# Designing a nanobody against a Phytophthora fragariae RNase H-like domain

An arginine stands out from a helix at this binding site, a positive charge beside a stretch of methionine and leucine side chains and a beta strand. The target is a reverse transcriptase RNase H-like domain-containing protein from Phytophthora fragariae, and the binder is a 126-residue nanobody. All structures and shifts in binding described here are computed predictions, not laboratory observations.

Target sequence: MLPDTSRPFHVVSDASDFAIGCALMQFDAEGRERVVSYQSRQMKPAEKNYPVHDKELLAMRYALIKFRVYLLGEQTFAVYTDHASLRTAMKSPHLSQRMARWLSFFAEYNCVVHYKPGKN

Starting nanobody: QVQLQESGGGLVQAGGSLRLSCAASGGSISDYIMAWFRQAPGKAREFAAGINRDGSSTDYEDSVKGRFTISRDNAKNTMYLQMNSLKPEDTAVYYCAAARMVDNPVRHTIRFQLYWGKGTQVTVSS

Structure prediction before any mutation:
Amino acid sequence: MLPDTSRPFHVVSDASDFAIGCALMQFDAEGRERVVSYQSRQMKPAEKNYPVHDKELLAMRYALIKFRVYLLGEQTFAVYTDHASLRTAMKSPHLSQRMARWLSFFAEYNCVVHYKPGKN
Amino acid sequence: QVQLQESGGGLVQAGGSLRLSCAASGGSISDYIMAWFRQAPGKAREFAAGINRDGSSTDYEDSVKGRFTISRDNAKNTMYLQMNSLKPEDTAVYYCAAARMVDNPVRHTIRFQLYWGKGTQVTVSS
């Protein structure tokens, strides 16, 4: 599907023990969610041992890099994740050093991360 | 609103040392991850060093490991960068940054919040 740069995008990202993935999305005229682009890769060896919240941050960073041409700018876009692990990590006094390196990267984008309520 | 002010930059000969300070006002830094970034002429701003909220964990770009030490004193609302064995390639504007994630549990959203200082020039002559 060709992207419509006049309409908002949103991103879905996910991480597993072995891979990260993301999709660039738009809603069509009927309100149906449509995939514009997919990107995925295998976890690198060092990444497989990351805490869950670092894996989620890794997936989100990957999406922002791959979809940069559509996402960088003043317009707010949503990033959807299935995990509340970032919320749990935010409450910890011991954020990982990867979070420090990456938080300034994420803050350069005008994004809002949406997480599912419920199970941690 | 946190505001950040760097100090301690200047001209130094190769092999020398400088200590940068980043004083915060308008709010406490204790909830923030803190970092130093640097921007050399004609290059993008790049991460140099980072430190977690209580100072127990640090991270460094490979080119500065063993030479730079990041630290923080939350009681004084200040972060530091001790730079030793300086090289001409360390010449840059150094920026302090404070960052956190902000949760809205009613909307189930997280936003990234980042504040930058104005920068301080470090020039290392050969």

Numbering runs sequentially along each chain, not by an antibody scheme. At the start, binder framework residues D59 and E61 form salt bridges with that arginine, target R101. CDR3 pairs its backbone with target V113 and Y115 and reaches across the helical residues M90 and L103. Each trial alters the working design, the best so far, and is judged against it.

1. S56K lengthens a CDR2 serine that only grazes target H94. Predicted affinity holds about level, and serine stays. The lysine finds no lasting partner, which probably leaves its charge with little to do.

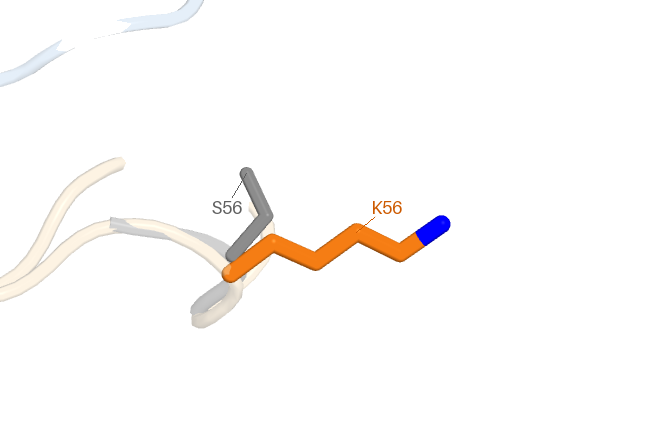
S56K with the old binder laid onto the new pose, the old side chain gray and the new one orange; target residues, blue in close-ups, are too distant to appear here. Each close-up shows one of several predicted models, with close polar atoms joined by dashes; the discussion ignores those that don't recur across predictions.

2. A99F and L114F put aromatic rings in CDR3, where the alanine touches target L103 and the leucine target A107. The modelled interface improves, and both changes enter the working design. Binder F99 meets target M99 and L103, while binder F114 spans target L103, F106 and A107. Although binder I33 loses some contact, the rings seem to cover this hydrophobic helix face more fully.

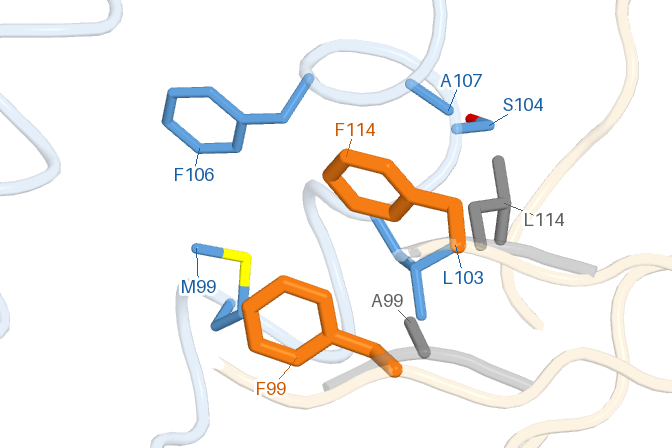
A99F and L114F beside target M99, L103, S104, F106 and A107.

3. D59Q neutralizes the framework aspartate that lies against target Q97 and pairs with target R101. Predicted affinity falls, so aspartate remains. Glutamine hydrogen-bonds to the backbone of target L95, but the salt bridge disappears, as does the bond from the backbone of binder Y60 to target R101. The new contacts apparently cannot repay that loss.

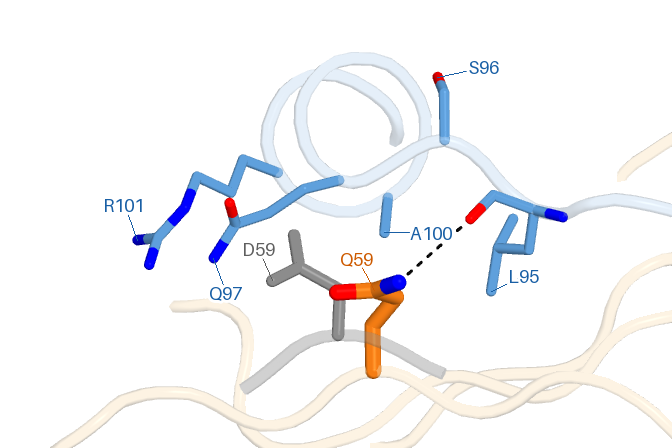
D59Q with target L95, Q97, A100 and R101.

4. D103Q, H108F and F112K alter CDR3 together. The aspartate bonds to target R87 and Y115, the histidine lies along target Y115 and P117, and the phenylalanine rests on target M60, M99, C111 and V113. The set is predicted to diminish binding greatly and is dropped. No reliable pose emerges, so the new contacts are unknown. Losing a salt bridge and placing a charge among hydrophobic residues are both plausible causes.

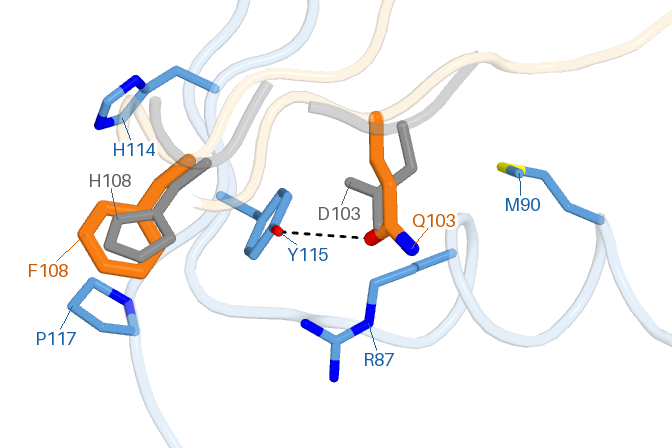
D103Q and H108F near target R87, M90, Y115 and P117.

5. R53N shortens a CDR2 arginine that hydrogen-bonds to the target backbone at M90 and S92. Expected affinity is essentially unchanged, and arginine is kept. Asparagine merely brushes target P93, suggesting that the lost bonds add little net stability.

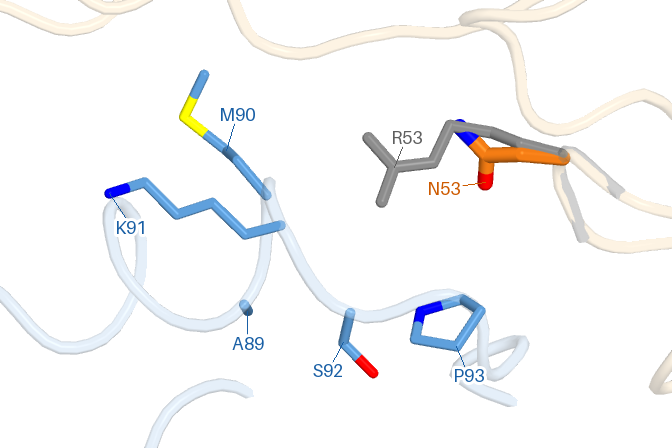
R53N alongside target A89 through P93.

6. N52R, D103K and P105R add positive charge. The asparagine skims target P93 and H94, the aspartate pairs with target R87, and the proline lightly meets target R87 and Y115. The modelled interface deteriorates sharply, and the changes are discarded. Binder R52 contacts target P93, while binder K103 touches target M90 and Y115 without the former salt bridge or hydrogen bond. Repulsion from target R87 is a likely factor, though no change is tested alone.

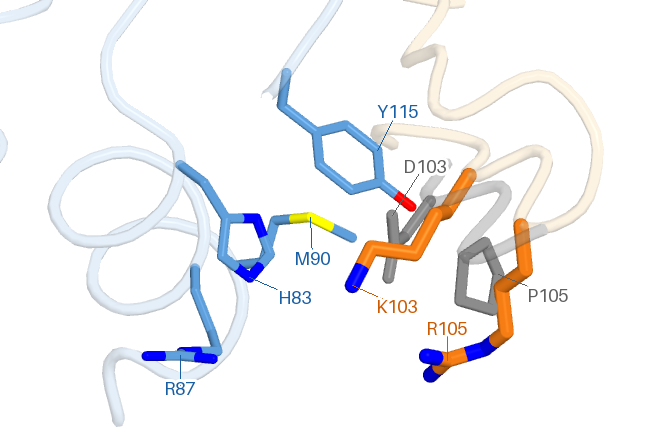
D103K and P105R with target H83, R87, M90 and Y115.

7. D59E extends the framework acid that contacts target Q97 and R101 by one carbon. The change is expected to hurt and is not kept. Glutamate touches target L95 and Q97 but makes no salt bridge. Together with D59Q, this suggests that the position needs aspartate's short reach as well as its charge.

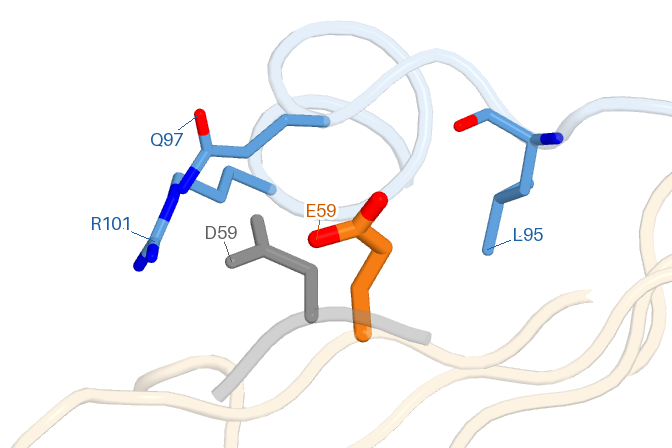
D59E beside target L95, Q97 and R101.

8. I33L alters a CDR1 contact with target L95, while V102L and N104D alter CDR3 residues that graze target M90 and Y115, respectively. Predicted affinity rises, and all three are carried forward. Binder L33 reaches target A100 as well as L95, and the other two remain peripheral. A better leucine fit or added negative charge may help, but the credit cannot be divided.

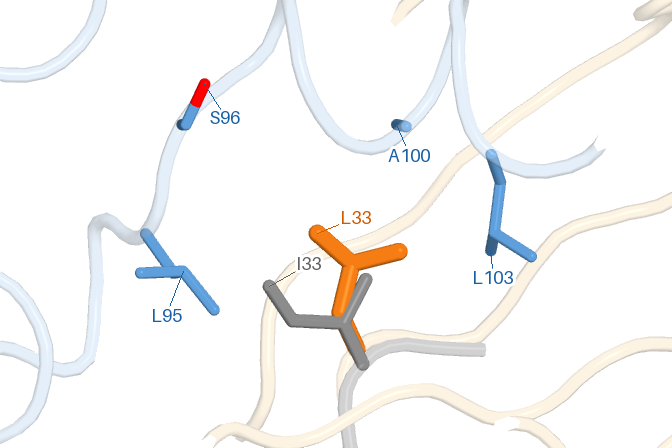
I33L among target L95, S96, A100 and L103.

9. R53M replaces the arginine bonded to the target backbone at M90 and S92, and M101V shortens a CDR3 methionine lying on target L86 and M90. The pair is expected to reduce affinity substantially and is set aside. Binder M53 touches target K91, while binder V101 keeps target M90 but loses L86. Since R53N was tolerated, the valine's shorter reach is the likelier cause, though a penalty from the new methionine is possible.

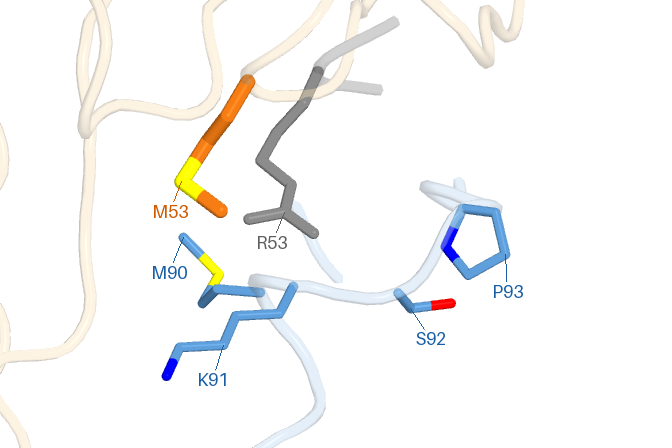
R53M next to target M90, K91, S92 and P93.

10. N52Y enlarges a CDR2 asparagine now bonded to the backbone of target P93, and F99Q replaces the ring on target M99 and L103. Predicted affinity falls steeply, and neither is retained. The tyrosine bonds to the backbone of target M90 and the glutamine to that of target A100. However, the ring's contacts vanish, and binder F37 also loses target L103. Polar bonds may be a poor substitute for hydrophobic cover here, although the tyrosine could share the blame.

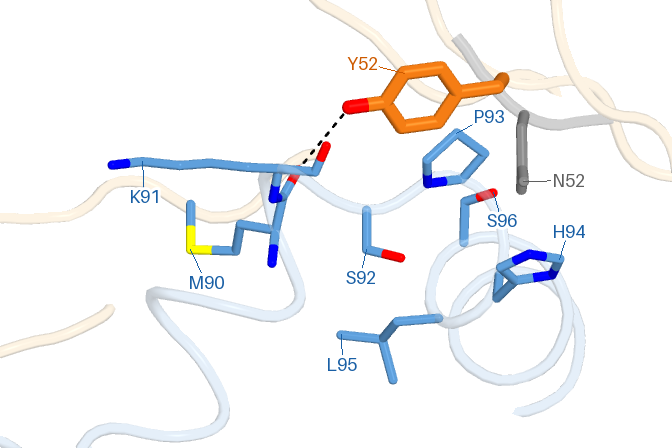
N52Y along target M90 through S96.

11. A97I and T109M enlarge a CDR3 alanine at the edge of target L103 and a threonine lying on target V112 and H114. The modelled interface deteriorates, leaving the working design as it was. Isoleucine gains a firmer contact with target L103, and methionine keeps the threonine's partners. Meanwhile binder W116 loses target L103 and binder I110 loses target R87, so the added bulk may displace useful neighbours.

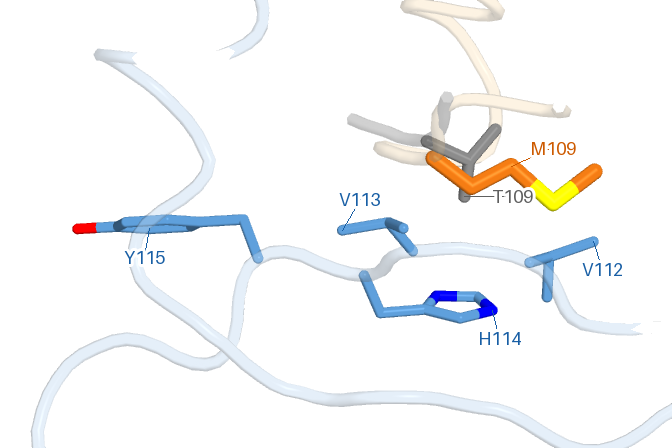
T109M against target V112, V113, H114 and Y115.

12. F114L restores the original leucine where the CDR3 ring now touches target M99, L103, F106 and A107. This is predicted to diminish binding markedly, so phenylalanine stays. Leucine holds only target L103 and A107, and binder W116 loses its contact with L103. This single reversal shows that binder F114 matters in its own right, probably because its broad ring spans successive turns of the helix.

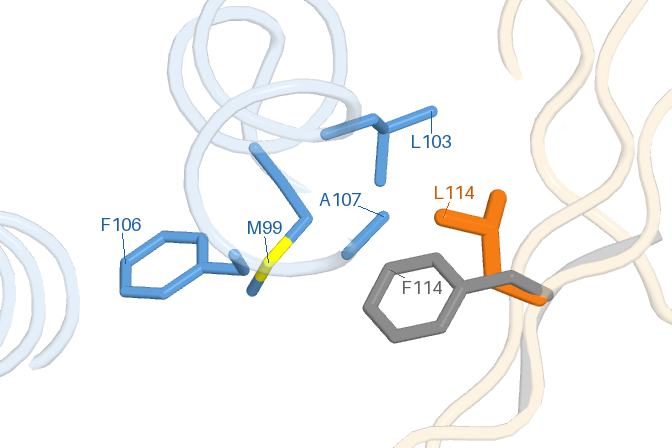
F114L with target M99, L103, F106 and A107.

13. L102I moves the branch point of a CDR3 side chain that just reaches target M90. Predicted affinity falls, and leucine is retained. Isoleucine makes the same faint contact, while binder W116 loses target L103. The local contacts do not explain the result.

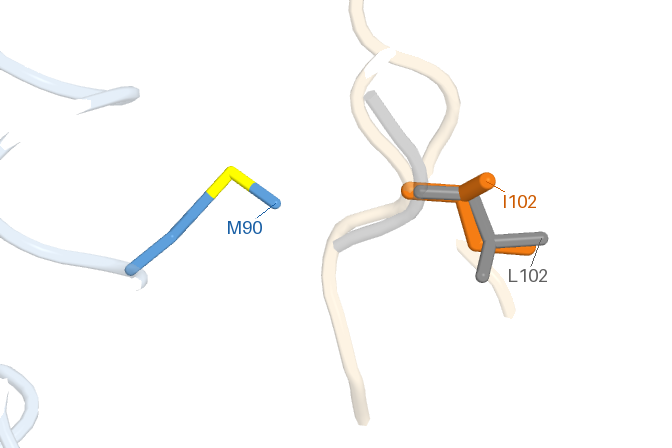
L102I near target M90.

14. F99I replaces the CDR3 ring on target M99 and L103, and H108F replaces the histidine along target Y115 and P117. Together they are expected to hurt considerably, and both are dropped. Binder F108 preserves the histidine's contacts, including its backbone bond, whereas binder I99 scarcely reaches target L103. As in trial 10, losing the ring is a plausible cause, but it is not isolated.

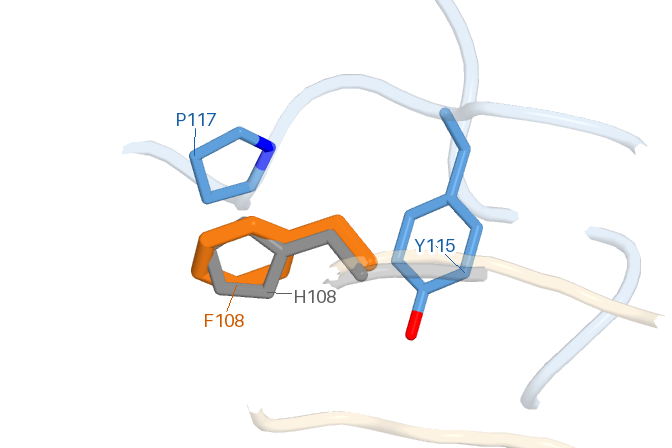
H108F beside target Y115 and P117.

15. D54L swaps a CDR2 aspartate with no stable target contact for a hydrophobic residue. The change is expected to enhance affinity and joins the working design. Leucine only brushes target P93, and binder R53 loses its bond to target M90. A nonpolar neighbour may suit the proline better, but these contacts explain little.

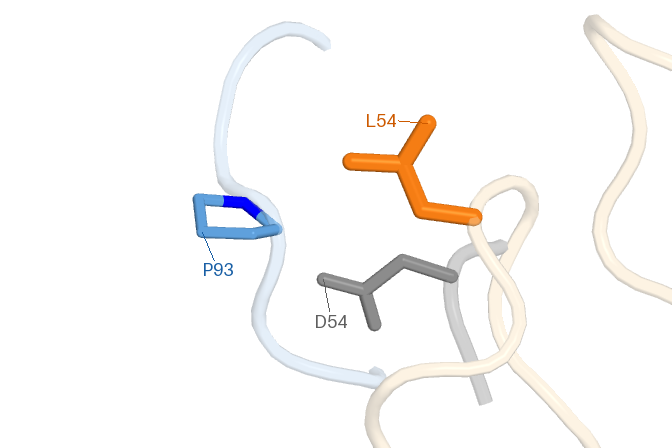
D54L near target P93.

16. L33A trims the CDR1 leucine resting on target L95 and A100. The modelled interface deteriorates, so leucine stays. Alanine hardly reaches target L95, and binder F37 trades target L103 and S104 for A100. The leucine probably fills space and helps keep nearby contacts in place.

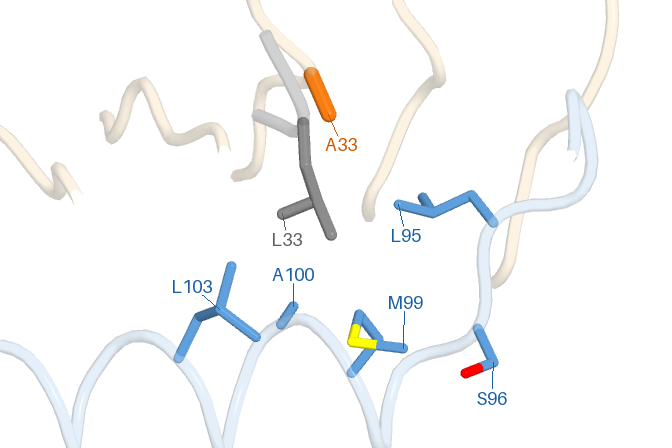
L33A with target L95, S96, M99, A100 and L103.

The best design carries I33L, D54L, A99F, V102L, N104D and L114F, and its predicted binding is far better than that of the starting nanobody.

Final sequence: QVQLQESGGGLVQAGGSLRLSCAASGGSISDYLMAWFRQAPGKAREFAAGINRLGSSTDYEDSVKGRFTISRDNAKNTMYLQMNSLKPEDTAVYYCAAFRMLDDPVRHTIRFQFYWGKGTQVTVSS

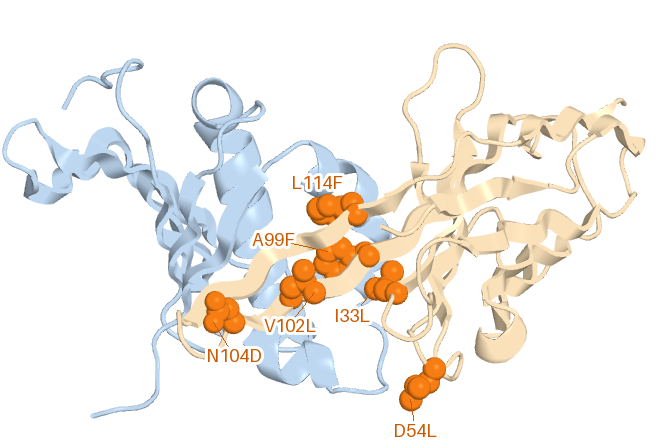
The whole final complex, with the target pale blue, the binder pale orange and side chains that differ from the start as orange spheres.

The predictions favor a binder that covers the target's M99, L103, F106 and A107 face with large hydrophobic side chains. Phenylalanine at binder position 114 has the clearest support, with leucine at 33 covering nearby target L95 and A100. The case for binder F99, and for the long M101 over target L86 and M90, rests on combined changes. At the margins, leucine is favored at binder positions 54 and 102 for less evident reasons.

Around this hydrophobic centre, the predictions favor acids facing the target's arginines: aspartate specifically at binder 59 for target R101, and probably at binder 103 for target R87. The best model also retains the backbone pairing of binder H108 and I110 with the target strand, and binder F112 against target M60, M99 and V113. Binder positions 53 and 56 appear to tolerate some variation. The predictions argue against shrinking the central hydrophobic residues or making them polar, bringing positive charge toward target R87, and enlarging binder positions 97 and 109 together.